The target was the NAC domain of NAC domain-containing protein 23 from Oryza sativa subsp. japonica.

Target sequence: MPPGFRFQPTDEQLVVDYLQRRTAAQPCVTPDITDIDVYNVDPWQLPAMAMYGSDHDRYFFTMAAREAQARRTTPSGFWKPTGTKKTIFVVAGGHEVPTAVKRRFVFYLGHHQPSGSNNNNKTSWIMHEYRLMNSPRAAVPSSSSVNRLPTDDLTEEMVLCRISNK

Starting minibinder sequence: FKVSMLPEKGGDVFPWMLDRPKGQSKAWSRRQIREFARLVEEDLPPGAVAIITTKPVGRNTFVFVRVRKRKPGEPRVII

The two are predicted to dock like this:
């Protein structure tokens, strides 16, 4: 990549051109975003995005538990949510449609502490996690067949992670 | 990076940003865009064309890439 270039998608582009396509098993646009199990790897082990330098955002797809059960631990630490969730709207049919939720996290070393006591474990790693608001919810309810209760693929969803280190 | 063929409609737009360093001229930016175009062409699938559009805003240049099926006689990259 020539000097001076950065991959700089908007939130809407990440949702429409990447996350929605990946969830629907459609071909993604370039550059391809790598599938990695983000929650099984410490953030410094994640590959840089095609040699864009250390200050570039890194983008990954991962299959993760739905928000309510998500426990974002890694071998050396955990991701702690910060701020409030933000809704990403996408224009469809001339209207803005709430389509995805973005949530911000900061990485902390060590185990989750009951007292929440020390910023000594806070790192400069930041993650933004994007989830579709209306992921395929469930198997079809109408009885029949398919409704096995949520299988792993139904209790998990595709997530897009944008990770940076200051 | 890899370039893939896009659906006919809805054109996928890849937003790159080119930041011109202080002290560099617009000629530097044009050189960077030409080099970028060569990298795009190297990764372009057979039968595709890449259309590169630029929009300067101050010292930054938004660079958009759209890929579609190439018509006979078209070059592989259009800037």
């Amino acid at each position: 990549m020539p000097p001076g270039f950065r991959f700089q998608p908007t939130d809407e582009q990440l949702v429409v051109d990447y996350l929605q396509r990946r969830t629907a098993a459609q071909p993604c646009v370039t550059p391809d975003i790598t599938d990695i199990d983000v929650y099984n790897v410490d953030p410094w082990q994640l590959p840089a995005m095609a040699m864009y330098g250390s200050d570039h955002d890194r983008y990954f797809f991962t299959m993760a538990a739905r928000e309510a059960q998500a426990r974002r631990t890694t071998p050396s630490g955990f991701w702690k949510p910060t701020g409030t969730k933000k809704t990403i709207f996408v224009v469809a049919g001339g209207h803005e449609v709430p389509t995805a939720v973005k949530r911000r996290f900061v990485f902390y070393l060590g185990h989750h502490q009951p007292s929440g006591s020390n910023n000594n474990n806070k790192t400069s790693w930041i993650m933004h996690e994007y989830r579709l608001m209306n992921s395929p919810r469930a198997a079809v309810p109408s009885s029949s067949s398919v409704n096995r209760l949520p299988t792993d693929d139904l209790t998990e969803e595709m997530v897009l992670c944008r990770i940076s280190n200051k | 990076f890899k370039v893939s063929m896009l659906p006919e409609k809805g054109g996928d737009v890849f937003p790159w940003m080119l930041d011109r360093p202080k002290g560099q001229s617009k000629a530097w930016s044009r050189r960077q865009i030409r080099e970028f175009a060569r990298l795009v062409e190297e990764d372009l699938p057979p039968g595709a064309v890449a259309i590169i559009t630029t929009k300067p805003v101050g010292r930054n240049t938004f660079v958009f890439v759209r890929v579609r099926k190439r018509k006979p006689g078209e070059p592989r990259v259009i800037i």

All structures here were predicted and all binding outcomes were computed from them, with nothing measured.

## Variant 1: Trp16→Phe, Phe36→Leu, Phe62→Arg

With Trp16→Phe, Phe36→Leu and Phe62→Arg together, predicted affinity rose far above that of the starting design. The start could not be placed reliably on the target, so there were no earlier contacts to compare. In the variant, Phe16 on the binder's first strand lay against target Met1, Phe5, Arg6 and Phe7, while Leu36 on its helix met target Met1, Pro2 and Phe5. Arg62, on the third strand, hydrogen-bonded to the backbone of target Gln8.

The smaller hydrophobic side chains may have let the strand and helix close around target Phe5, although no substitution could be credited alone. This variant became the parent sequence.

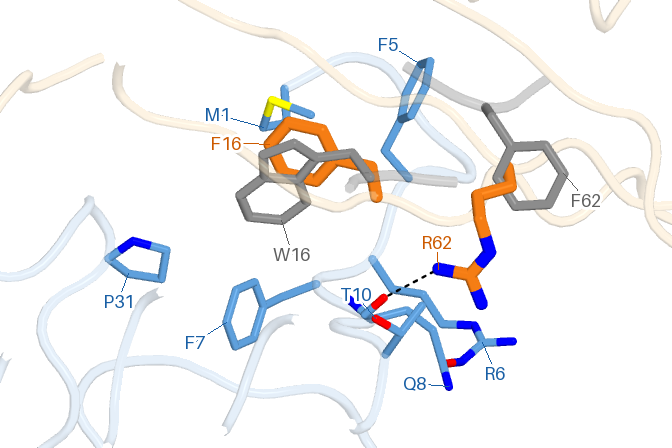
Binder Trp16→Phe and Phe62→Arg, with old side chains in gray, new ones in orange, and target residues including Met1, Phe5 and Gln8 in blue. These views use one predicted model apiece and draw its polar contacts as dashes; some don't hold up in repeat predictions, and the text doesn't count them.

## Variant 2: Asp12→Ala

Asp12→Ala scored slightly below the parent sequence. On the binder's first strand, Asp12 had formed a salt bridge with target Arg21 and rested against target Val29. Alanine kept only the Val29 contact. Losing the charge pair plausibly explained the small cost, perhaps cushioned by new packing elsewhere, such as binder Pro7 against target Arg21. Asp12 was retained.

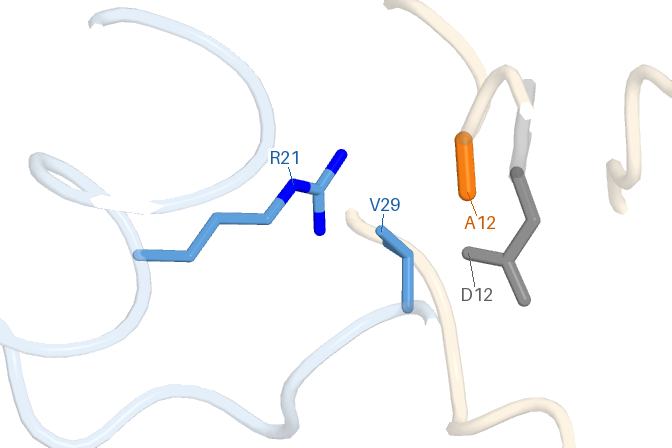
Binder Asp12→Ala beside target Arg21 and Val29.

## Variant 3: Phe64→Leu

Phe64→Leu was predicted to be helpful. The phenylalanine, on the binder's third strand, had pressed against target Gln13, which leucine only grazed. Elsewhere, binder Val13 gained contact with target Asp17, and binder Ser4 lost a hydrogen bond to the backbone of target Cys28. A bulky aromatic ring may have been a poor neighbor for this polar stretch of target helix. Leu64 entered the parent sequence.

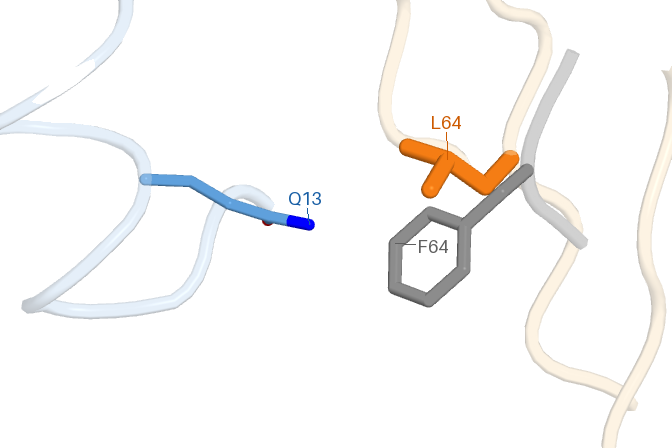
Binder Phe64→Leu next to target Gln13.

## Variant 4: Gln32→Met

Predicted affinity was essentially unchanged by Gln32→Met. From the binder's helix, glutamine had leaned on target Phe5, and methionine reached both that ring and target Pro3. The extra hydrophobic contact brought no evident benefit, suggesting that glutamine already covered the ring adequately. The substitution was not carried forward.

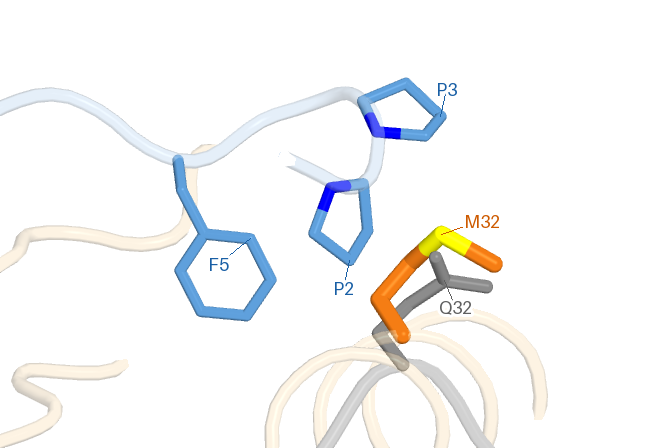
Binder Gln32→Met with target Pro2, Pro3 and Phe5.

## Variant 5: Met17→Leu, Leu18→Phe, Gln32→Val

The combination of Met17→Leu, Leu18→Phe and Gln32→Val scored far below the parent sequence and was dropped. All three positions kept their partners. On the binder's first strand, Leu17 preserved the backbone hydrogen bond with target Arg6 and the packing against Arg6 and Gln8, while Phe18 still lay on target Gly4 and Phe5. Val32 in the binder's helix also stayed against Phe5.

Among the shifts nearby, binder Phe16 lost target Phe5 and binder Pro15 lost target Gln13. Altered side-chain shapes may have disturbed the fit around Phe5, but the contacts explained neither the size of the drop nor which substitution caused it.

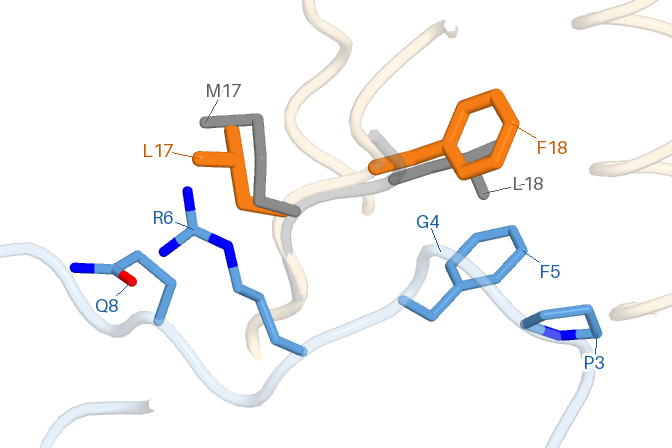
Binder Met17→Leu and Leu18→Phe along target Gly4, Phe5, Arg6 and Gln8.

## Variant 6: Pro15→Arg

Pro15→Arg was predicted to be harmful. In the binder's first strand, proline had nestled against target Phe7, Gln8, Pro9 and Gln13 while its backbone paired with that of Gln8. Arginine kept the pairing, added a hydrogen bond to the Gln8 backbone and reached target Thr10, but gave up Phe7 and Pro9. The compact ring's fit against those nonpolar residues, and perhaps its restraint of the backbone, seemed worth more than the added polar contact. Pro15 stayed.

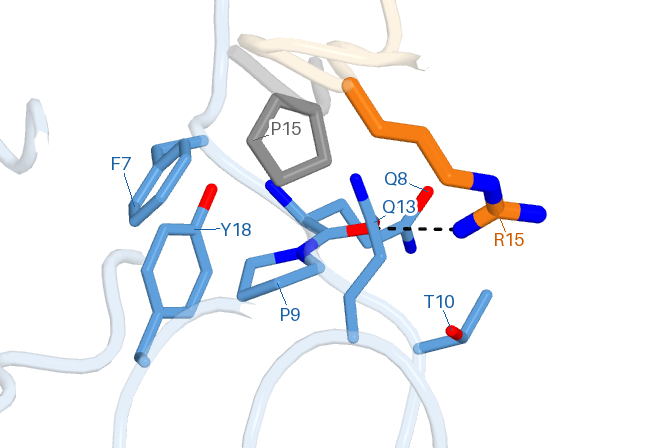
Binder Pro15→Arg among target Phe7, Gln8, Pro9, Thr10 and Gln13.

## Variant 7: Met5→Phe, Asp12→Thr, Leu18→Val

When Met5→Phe, Asp12→Thr and Leu18→Val were combined, predicted affinity fell. The new phenylalanine, in a binder loop, touched target Pro27 as methionine had. Binder Thr12 met target Cys28 in place of Val29 and could not form the salt bridge to Arg21. The shorter binder Val18 held target Phe5 but no longer reached Gly4, and binder Gln32 also came away from that ring.

Either the missing charge or the thinner packing could have contributed, and their effects were not separated. None of the three substitutions was kept.

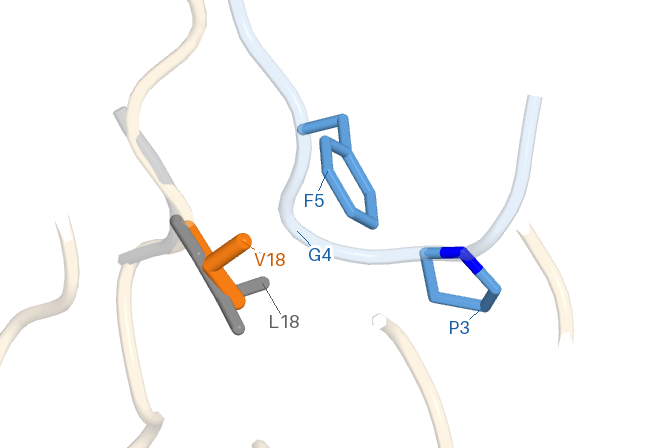
Binder Leu18→Val near target Pro3, Gly4 and Phe5.

## Variant 8: Leu64→Asp

Leu64→Asp scored above the parent sequence. Where leucine on the binder's third strand had hardly reached target Gln13, aspartate formed a hydrogen bond with it. Along the same strand, Arg66 gained a salt bridge with target Asp17 and Arg62 settled against target Thr10, though some packing was lost elsewhere.

The progression from phenylalanine through leucine to aspartate suggested that this site preferred a small, polar partner for the glutamine to a large hydrophobic one. Asp64 became part of the parent sequence.

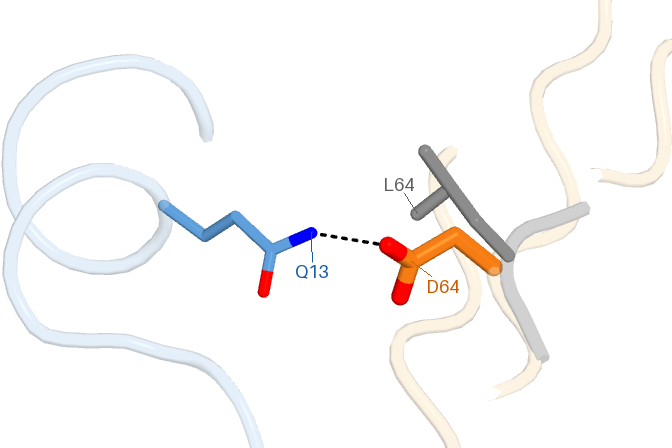
Binder Leu64→Asp next to target Gln13.

## Variant 9: Lys9→Asp, Gly11→Asp, Phe14→Tyr

Taken together, Lys9→Asp, Gly11→Asp and Phe14→Tyr were predicted to be harmless, with no clear gain. Binder loop position 9 had no lasting target contact with either side chain. Position 11 bonded to target Arg21 through its backbone, which aspartate could do as well as glycine.

On the binder's first strand, Tyr14 kept the packing against target Pro31 and exchanged contact with Thr30 for a hydrogen bond to the Val29 backbone. Preserving an aromatic ring against the proline may have made this an even trade. The parent sequence was left as it was.

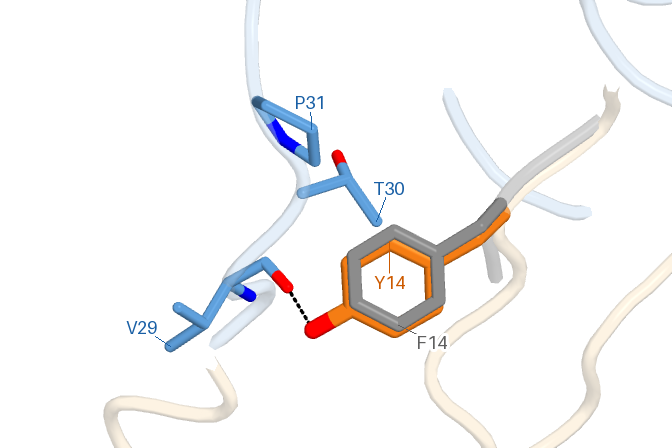
Binder Phe14→Tyr beside target Val29, Thr30 and Pro31.

## Variant 10: Arg62→Tyr

Arg62→Tyr scored about level with the parent sequence. Arginine on the binder's third strand had bonded to the backbone of target Gln8 and touched Thr10, whereas tyrosine hydrogen-bonded to target Gln13. A positive charge therefore appeared dispensable here, possibly because one polar contact could replace another. Arg62 remained.

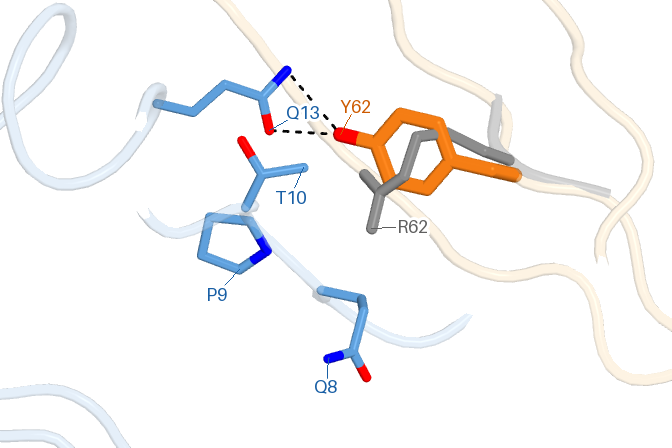
Binder Arg62→Tyr with target Gln8, Pro9, Thr10 and Gln13.

## Variant 11: Lys2→Thr

Lys2→Thr made little difference to predicted affinity. Lysine, in the binder's N-terminal loop, had no persistent partner, and threonine only brushed target Met1. Neighboring binder Phe1 gained a backbone hydrogen bond with Met1 and contact with target Tyr52, while binder Pro15 and Arg62 lost some packing. The side chain at position 2 seemed peripheral to the interface, and threonine was not adopted.

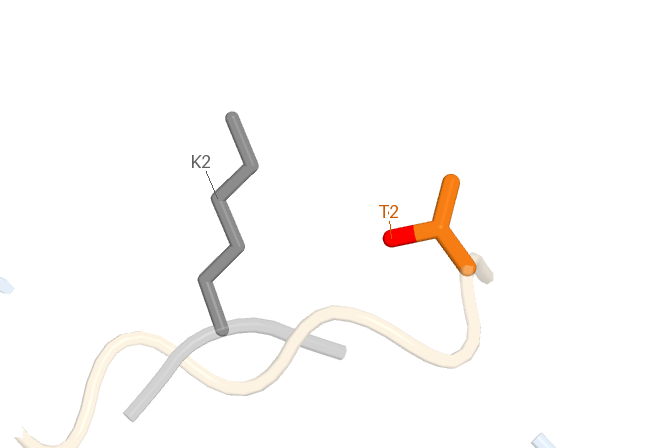
Binder Lys2→Thr, with the old binder laid onto the new pose and no target residue close enough to be drawn.

## Variant 12: Gln32→Ile

With Gln32→Ile, predicted affinity held steady. Isoleucine on the binder's helix lay against target Phe5, as glutamine had. Alongside the methionine result, this suggested that the position accepted several side chains of moderate length without rewarding greater hydrophobicity. The parent sequence kept Gln32.

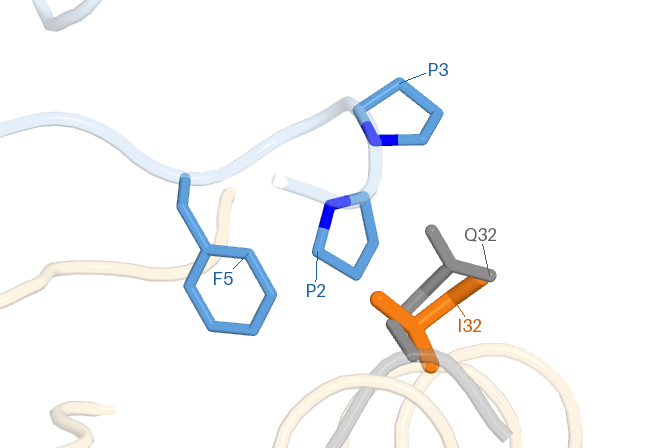
Binder Gln32→Ile near target Pro2, Pro3 and Phe5.

## Variant 13: Gly10→Pro, Asp12→Ala, Arg62→Met

Gly10→Pro, Asp12→Ala and Arg62→Met were jointly predicted to be very harmful. Binder loop position 10 had no regular target contact before or after. In this parent sequence, binder Asp12 only skimmed target Cys28, Val29 and Thr30, and its replacement rested on Val29. Binder Met62 lost arginine's contacts with target Gln8 and Thr10. The links from binder Asp64 to target Gln13 and from binder Arg66 to target Asp17 also disappeared.

The loss of polar contacts along the third strand was a plausible cause, since methionine lacks the hydrogen-bond donors of arginine and tyrosine. However, proline could also have distorted the loop, and Asp12→Ala had earlier carried a slight cost, so the blame could not be assigned to one substitution. All three were discarded.

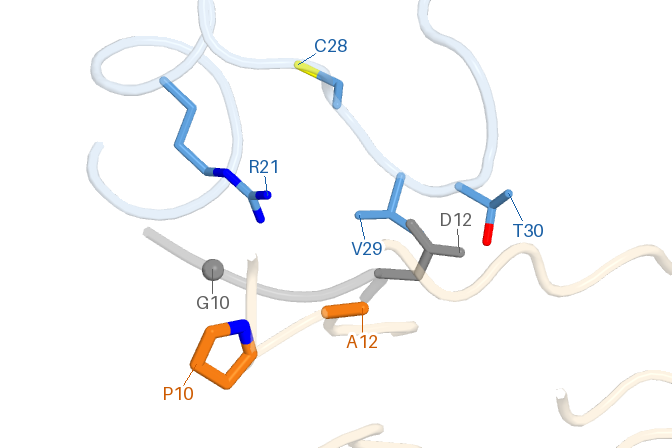
Binder Asp12→Ala and Gly10→Pro with target Arg21, Cys28, Val29 and Thr30.

## Variant 14: Met17→Arg

Met17→Arg scored much the same as the parent sequence. On the binder's first strand, arginine preserved the backbone pairing with target Arg6 and the packing against Arg6 and Gln8. It added a hydrogen bond to Gln8 but brought a positive charge close to that of Arg6, and the two effects may have offset each other. Met17 was retained.

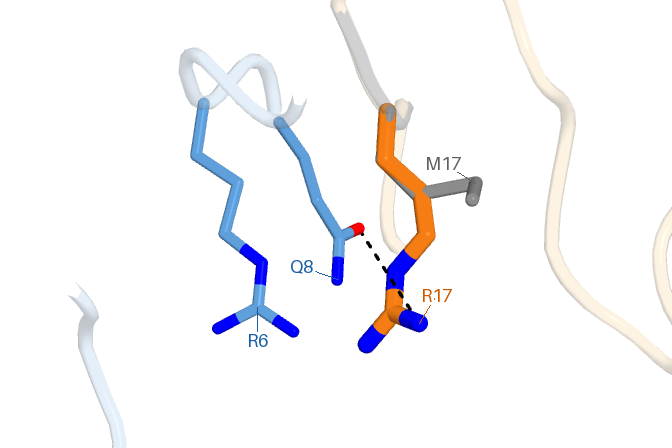
Binder Met17→Arg beside target Arg6 and Gln8.

## The resulting design and the target's preferences

Variant 8 was the best design overall, scoring far above the start with a confidently predicted interface. It carried Trp16→Phe, Phe36→Leu, Phe62→Arg and, by way of leucine, Phe64→Asp.

Final sequence: FKVSMLPEKGGDVFPFMLDRPKGQSKAWSRRQIRELARLVEEDLPPGAVAIITTKPVGRNTRVDVRVRKRKPGEPRVII

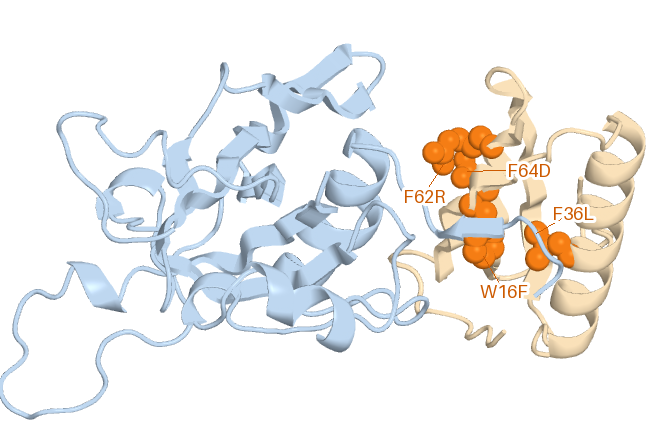
The whole final complex, with the target in pale blue, the binder in pale orange, and side chains that differ from the start as orange spheres.

The predictions favored a binder strand paired with the target's N-terminal segment, with backbone hydrogen bonds from binder Pro15, Met17 and Asp19 to target Gln8, Arg6 and Gly4, respectively. Asp19 also formed a salt bridge with target Arg6. Around this pairing they favored nonpolar packing, with binder Pro15 against target Phe7 and Pro9, and binder Phe16, Leu18, Leu36 and Val63 around target Phe5. An aromatic residue at binder position 14 covered target Pro31.

Toward the target's helix, the predictions favored polar side chains on the binder's third strand: arginine or tyrosine at 62, and aspartate at 64 facing target Gln13, accompanied by Arg66 opposite target Asp17. Aspartate at binder position 12 was mildly preferred to alanine, while positions 2, 17 and 32 tolerated the single substitutions tried.

The clearest things to avoid in the binder, by these predictions, were arginine in place of Pro15 and a bulky hydrophobic residue at 64. Resizing Leu18, or introducing proline at 10 or methionine at 62, also warranted caution, although those changes were seen only in combinations.